# Side-chain requirements of a nanobody interface with an ABM domain-containing protein

## The starting design

The starting design was a 119-residue nanobody (VHH), modelled against an ABM domain-containing protein from Alphaproteobacteria. All structures and changes in binding described here were computed from predicted interfaces, and none was measured.

Target sequence: MDDQTLEIVTFKTVSDASPDAVLVAGQGILPWLHAQPGFLSRHLGQAEDGQWVDCVRWETKADAFAAADAIMSAPGAAAFMGVIEPGSVVMRHYHVTLAA

Starting nanobody sequence: QVQLVESGGGLVQAGGSLRLSCAASGSVSSSAMMGWYRQAPGKQRELVATIFPSGGTEYADSVKGRFTISRDNAKNTVYLQMNSLKPEDTAVYYCRHLAWTRRTLEDYWGQGTQVTVSS

The predicted pose of the binder on its target:
Amino acid sequence: MDDQTLEIVTFKTVSDASPDAVLVAGQGILPWLHAQPGFLSRHLGQAEDGQWVDCVRWETKADAFAAADAIMSAPGAAAFMGVIEPGSVVMRHYHVTLAA
Amino acid sequence: QVQLVESGGGLVQAGGSLRLSCAASGSVSSSAMMGWYRQAPGKQRELVATIFPSGGTEYADSVKGRFTISRDNAKNTVYLQMNSLKPEDTAVYYCRHLAWTRRTLEDYWGQGTQVTVSS
Repeated sequence: MDDQTLEIVTFKTVSDASPDAVLVAGQGILPWLHAQPGFLSRHLGQAEDGQWVDCVRWETKADAFAAADAIMSAPGAAAFMGVIEPGSVVMRHYHVTLAA
Repeated sequence: QVQLVESGGGLVQAGGSLRLSCAASGSVSSSAMMGWYRQAPGKQRELVATIFPSGGTEYADSVKGRFTISRDNAKNTVYLQMNSLKPEDTAVYYCRHLAWTRRTLEDYWGQGTQVTVSS
């Protein structure tokens, strides 16, 4: 727990991506994510203004960074990156201090 | 900052071959997805081929069996071997460097190289 990390990615989609297309693309990397050391949970959601958030919790910050370094080789990664507007992406990592 | 310079385009008869090169310089990422895209007049830019950091590759259905993407890591160069060219392959071909960092998704494009396939 002392290194547990919350990885928060916000992004907008390319103009032609429907919410269903984003969901399908996001589901495509789930098998890879489940296999990554330290993966705990993922929540993919959309705000009322259309912005997306991909929230992943990891056992450690090192686990999150290792996954970030490897994700571009993941099966389904090209499809998922294809729905994202790259200039819109903001990623942050938070040390978890309270979980309930 | 990553700079990408494409070369190898030109005019070729249908059925011919061309080899495109994309030389990358600057802060090139070893974890980047590299790819070739093309844009014909009046059409949207489309993915042609991707090479992943692992060395795996993916191709658009329209080019499978005819085009091969490859990489020389020592030269930071990605290649597109295009065989059995057709007039519908006529387009400007662009190289892309897409890297997932720990802060964002960095996206760089080259200026493009023209490929013209005459019948």

Residues are numbered sequentially along each chain, without an antibody numbering scheme.

The nanobody engaged the target through all three complementarity-determining regions (CDRs). In CDR1, S31 hydrogen-bonded to the backbone of target D69, and M33 lay against target M72, A77 and A78. In CDR2, F52 met target A78, P53 met target M72 and S73, and S54 made a backbone hydrogen bond to S73.

In CDR3, L98, W100 and L105 covered a hydrophobic surface that included target M72, M81, P86, V89 and M91, while D107 rested on P86. Binder R102 lay against target F65 and formed a salt bridge with D69. Binder R103 and T104 hydrogen-bonded to the target backbone at M91 and V89, respectively.

Each step altered the template, meaning the best design so far, and was judged against it. Substituted positions always belong to the binder.

## The hydrophobic surface and its polar border

Step 1 combined S to N at position 54 with L to F at position 105, and the variant severely underperformed in silico. Binder L105 had fitted against target M81, P86 and V89, where a rigid aromatic ring may be hard to accommodate. However, the variant could not be placed reliably on the target, so neither new side chain could be assessed. The template was kept.

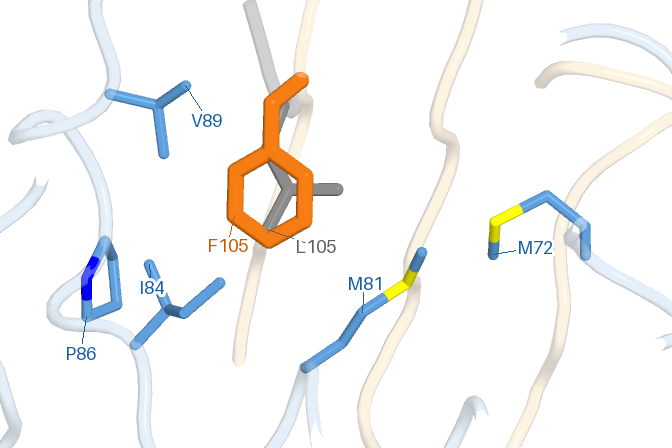
L to F at position 105 beside target M81, P86 and V89, with the old side chain gray, the new one orange and target residues blue. The close-ups each come from a single predicted structure, whose polar contacts are dashed; only those that persist from model to model count as bonds in the text.

Step 2, R to Q at position 96 with L to M at position 105, was predicted to impair binding and was discarded. In CDR3, R96 had only grazed target P86, and glutamine found no stable partner. Methionine kept the leucine's contacts and also reached target I84. Its flexibility or the lost arginine charge may have been costly, but the contacts alone did not explain the decline.

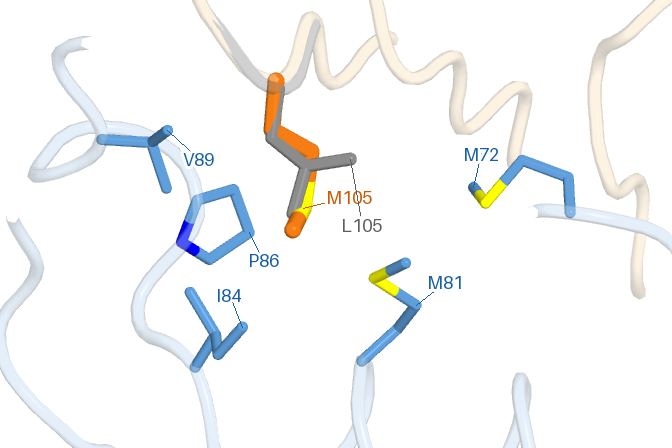
L to M at position 105, with target M81, I84, P86 and V89.

In step 3, R to Y at position 102 and T to V at position 104 made the modelled interaction much weaker. Neither new residue held onto the target. Tyrosine lacks the charge that paired with target D69, and valine resembles threonine in shape but lacks a hydroxyl to bond with the V89 backbone. Binder S31 also lost its hydrogen bond. Either substitution could have been responsible, and neither was retained.

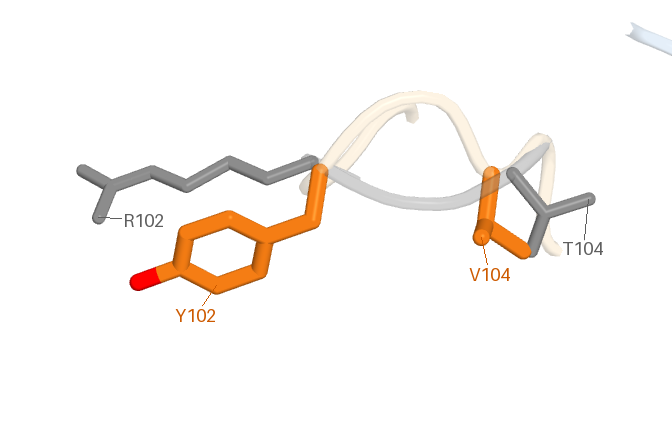
R to Y at position 102 and T to V at position 104, with the old binder laid onto the new pose and no target residue near enough to draw.

Step 4 introduced M to Y at position 33 and P to N at position 53, giving a design far inferior by the score. The original residues had flanked target M72 from CDR1 and CDR2. A bulky tyrosine might crowd this surface, and removing proline might loosen CDR2, but the predicted complex was too uncertain to check either idea. The template stood.

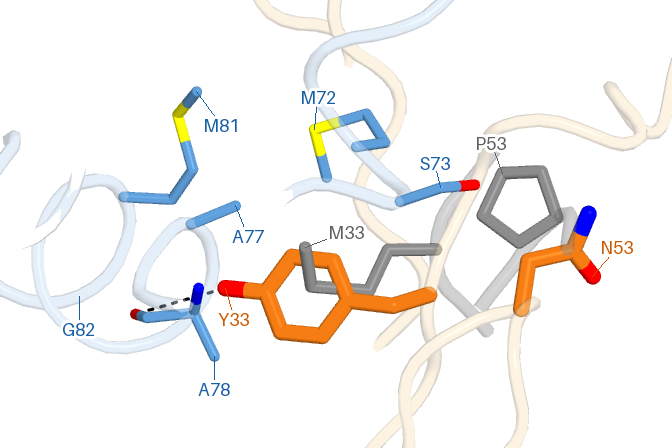
M to Y at position 33 and P to N at position 53, with target M72, S73, A77 and A78.

Predicted affinity was lower after step 5, R to M at position 102 with D to F at position 107, so the pair was dropped. Phenylalanine extended the aspartate's contact with target P86 to I84, and the binder framework gained contacts with target D16 and A78. Methionine, however, engaged neither target F65 nor D69. The added contacts may have failed to compensate for the missing salt bridge.

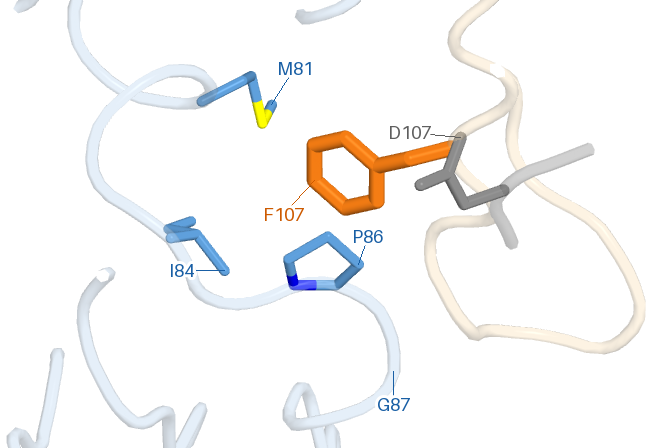
D to F at position 107, with target M81, I84, P86 and G87.

## CDR2 and target S73

Step 6 made S to N at position 54 alone, and the variant outperformed the template in silico. Asparagine preserved the backbone hydrogen bond to target S73 and also settled against that residue, suggesting that a somewhat longer, neutral polar side chain fitted this loop more closely. N54 entered the template. By inference, the loss in step 1 arose from F105 or from the combination.

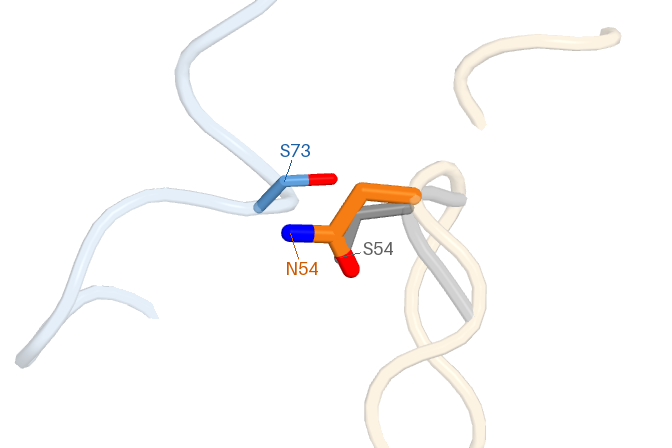
S to N at position 54, with target S73.

Step 7 paired F to Y at position 52 with N to D at position 54 and was predicted to impair binding greatly. Phenylalanine had rested on target A78, whereas tyrosine merely brushed M72, S73 and A78. Aspartate kept the asparagine's contacts with S73. The added hydroxyl may have unseated the ring, or the new charge may have been poorly accommodated. Both substitutions were rejected.

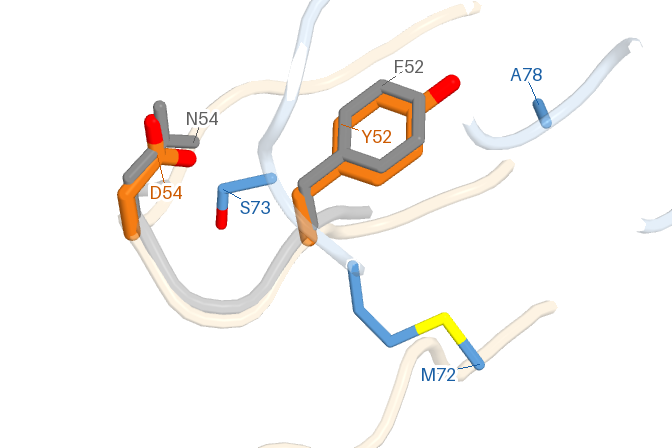
F to Y at position 52 and N to D at position 54, with target M72, S73 and A78.

## CDR3 between the target's helices and strand

Step 8, W to L at position 100 with R to T at position 103, was superior by the score, and both substitutions were carried forward. Tryptophan had reached target V9, I71, M72, M81, V89 and M91, while leucine touched only A68 and M91. Threonine kept the backbone-to-backbone hydrogen bond with M91, which needs no particular side chain. The smaller contact area did not explain the gain. Leucine may have eased crowding, or threonine, which favors extended backbones, may have supported pairing with the target strand.

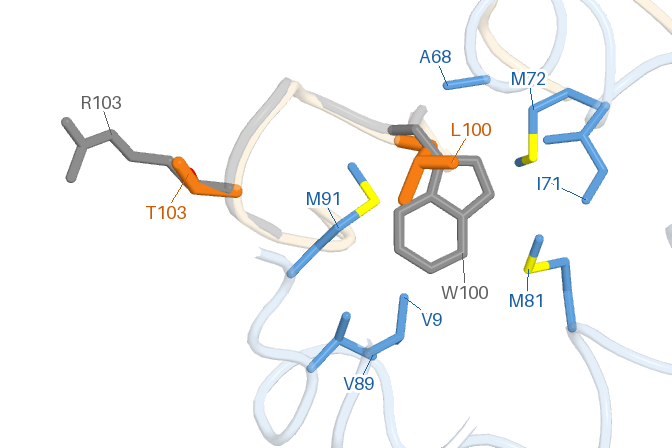
W to L at position 100 and R to T at position 103, with target V9, A68, I71, M72, M81, V89 and M91.

The modelled interaction became much weaker in step 9, with L to K at position 100 and T to V at position 101. Lysine kept target A68, exchanged M91 for M72 and formed a salt bridge with D69. Valine lost the threonine's faint contact with M91. The binder shifted, separating its R102 from target F65 and breaking the S31 hydrogen bond. A charge at this largely nonpolar site may have displaced the loop despite the new ion pair. The template was unchanged.

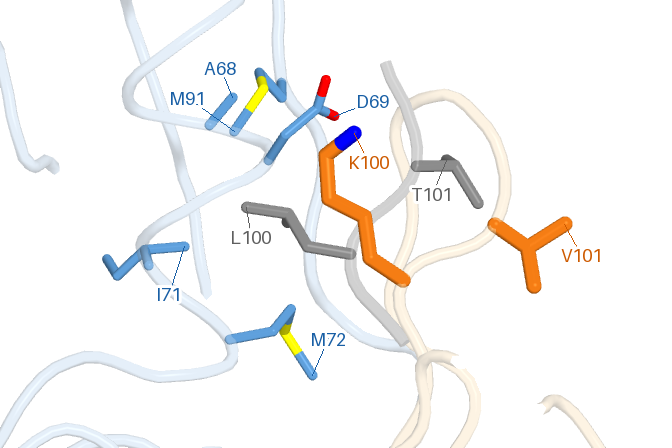
L to K at position 100 and T to V at position 101, with target A68, D69, M72 and M91.

Step 10 made the single substitution L to G at position 105, which gave a far lower predicted affinity and was not kept. Having no side chain, glycine left target M81, P86 and V89 without their partner. Binder L98 also lost target P86, and L100 lost A68. The leucine therefore appeared both to bury hydrophobic surface and to steady the surrounding loop.

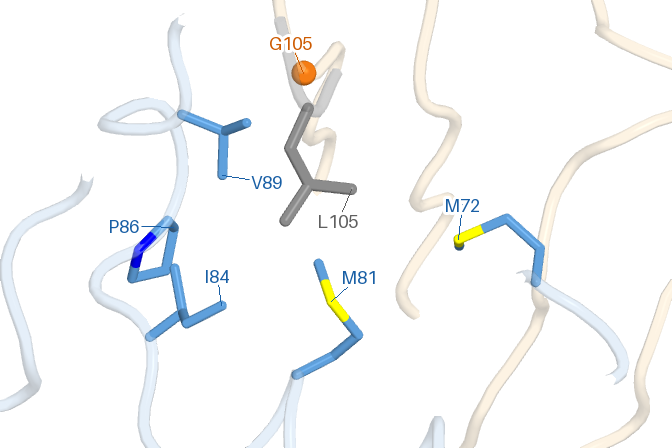
L to G at position 105, with target M81, P86 and V89.

With N to Y at position 54 and L to P at position 98, step 11 underperformed by a wide margin in silico. Tyrosine gave up the hydrogen bond to target S73 and scarcely reached it. Proline retained only M81 from the leucine's contacts with target M72, M81 and P86, and binder L105 also came away from P86. Proline's constrained backbone may have distorted CDR3, although the CDR2 change could also have mattered. Neither was adopted.

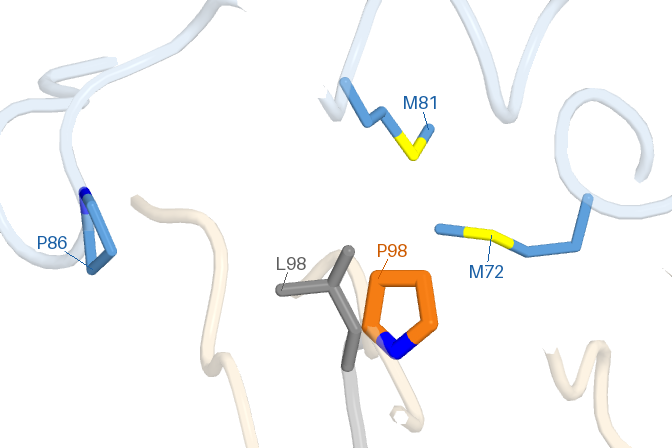
L to P at position 98, with target M72, M81 and P86.

Step 12, L to M at position 105 with D to M at position 107, proved inferior by the score and was set aside. Binder M105 again added target I84 to the leucine's contacts, and M107 stayed against P86. The contacts offered no clear cause, although two flexible side chains might cost more to order on binding.

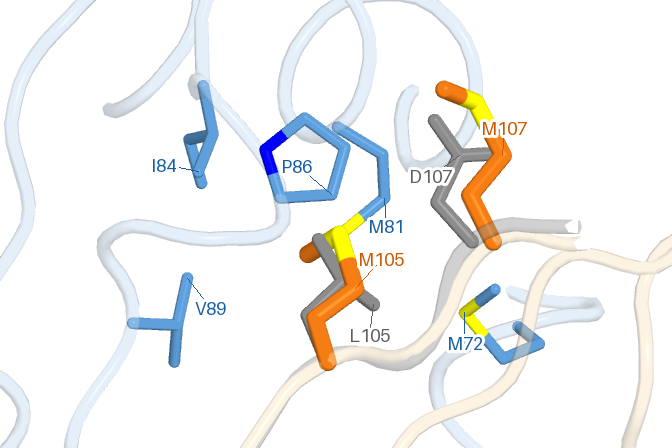
L to M at position 105 and D to M at position 107, with target M81, I84, P86 and V89.

In step 13, R to W at position 102 alone was predicted to impair binding severely, and arginine was retained. Tryptophan lay against target F65, A68 and D69 but could not form the salt bridge. Binder S31 lost its hydrogen bond, and L100 moved from target A68 to M72. This isolated substitution suggested that aromatic contact could not replace charge pairing here, consistent with steps 3 and 5.

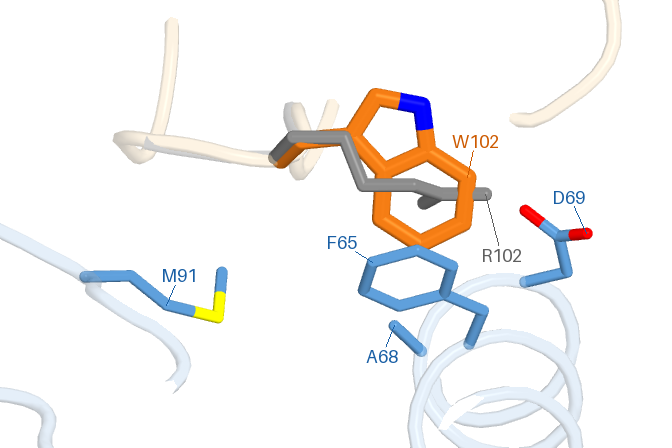
R to W at position 102, with target F65, A68 and D69.

Step 14 brought L to F at position 100 and T to I at position 104, and predicted affinity was much lower. Phenylalanine left target A68 and spread over M72, M81, V89 and M91, much as tryptophan had. Isoleucine lost the hydrogen bond to the V89 backbone, and binder S31, F52 and L98 each lost a contact. Aromatic bulk or the bulkier, nonpolar residue at 104 may have disturbed the fit. The pair was discarded.

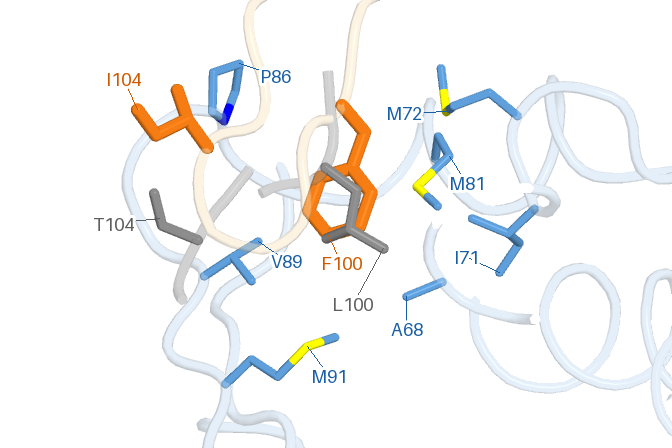
L to F at position 100 and T to I at position 104, with target A68, M72, M81, V89 and M91.

## The surface around target D69 and M72

In step 15, S to N at position 31 and E to D at position 106 made the modelled interaction stronger, and both joined the template. Where serine had bonded to the backbone of target D69, asparagine bonded to that of A68 and leaned on D69. Binder L100 gained target M72 as L98 lost it, and T104 gave up its hydrogen bond to V89. Neither residue at 106, in CDR3, had a lasting target contact. N31 was thus the more plausible contributor, though an indirect effect of D106 remained possible.

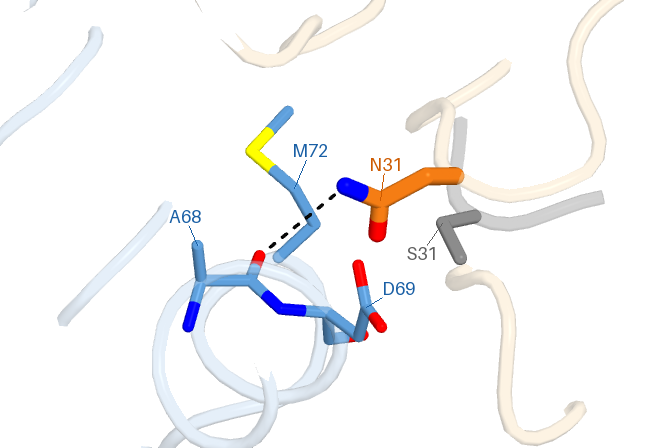
S to N at position 31, with target A68, D69 and M72.

Step 16, R to L at position 102 with T to N at position 104, was markedly inferior by the score and was rejected. Leucine kept target F65 but forfeited the salt bridge, while asparagine, like the threonine before it, only skimmed V89. Binder N31 moved its hydrogen bonding from target A68 to D69. The lost positive charge was again a likely cause.

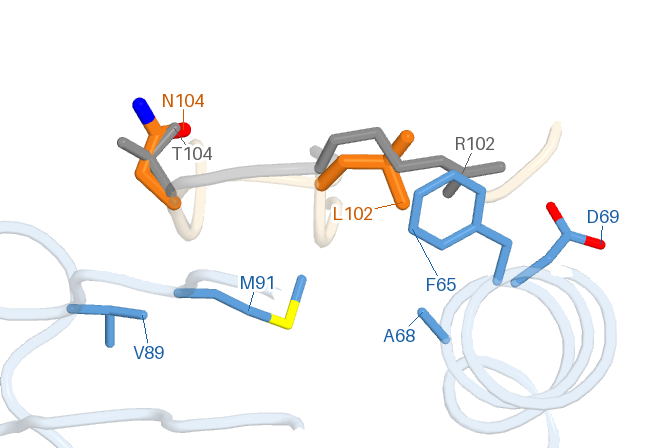
R to L at position 102 and T to N at position 104, with target F65, D69 and V89.

Step 17 combined P to R at position 53 with D to G at position 107 and underperformed in silico, leaving the template in place. Arginine only loosely approached target M72 and S73, against which proline had sat closely, and glycine nearly lost P86. Binder N31 also lost its contacts with target A68 and D69. Both substitutions may have loosened their loops, and new framework contacts with target A78 apparently did not compensate.

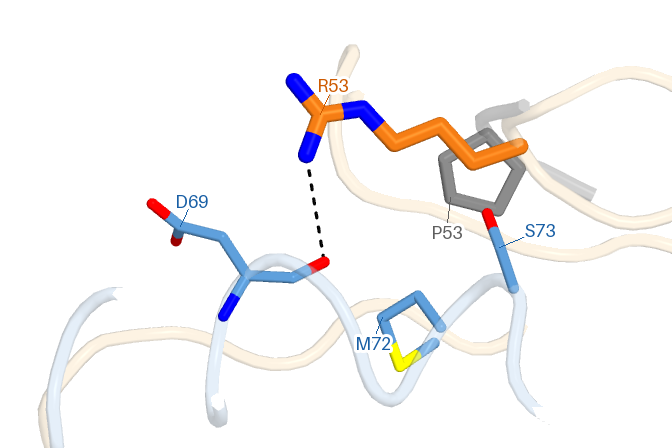
P to R at position 53, with target D69, M72 and S73.

## The resulting interface

The best design was that of step 15, carrying N31, N54, L100, T103 and D106. It was far superior to the starting design by the score, and its interface was predicted with confidence.

Final nanobody sequence: QVQLVESGGGLVQAGGSLRLSCAASGSVSSNAMMGWYRQAPGKQRELVATIFPNGGTEYADSVKGRFTISRDNAKNTVYLQMNSLKPEDTAVYYCRHLALTRTTLDDYWGQGTQVTVSS

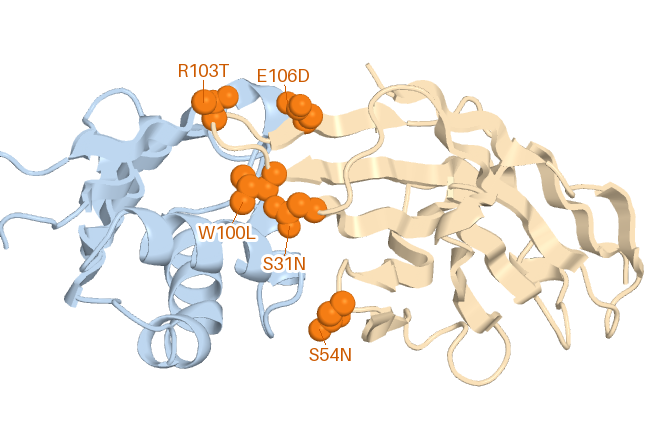
The whole final complex, with the target pale blue, the binder pale orange and side chains that differ from the start as orange spheres.

## What the predictions favor

The clearest preferences, each supported by a single substitution, were for binder R102, pairing with target D69 beside F65; L105, covering target M81, P86 and V89; and N54, a neutral polar partner for target S73.

Evidence elsewhere came from paired substitutions. It favored leucine at 100 against target A68, M72 and M91, threonine at 103 with its backbone paired to M91, and asparagine at 31 beside A68 and D69. Binder M33, F52 and P53 supplied nonpolar contact from target M72 to A78, while L98 and D107 bordered P86. No variant replacing any of these five improved on its template, nor did any replacing T104, although that residue's hydrogen bond appeared dispensable.

The predictions argued against removing the positive charge at 102 or the side chain at 105 and, less directly, against lysine or aromatic bulk at 100, proline at 98, and phenylalanine or methionine at 105. Extra contacts alone were a poor guide. The favored design combined moderately sized hydrophobic side chains at the center with well-placed hydrogen bonds and a salt bridge at the edge.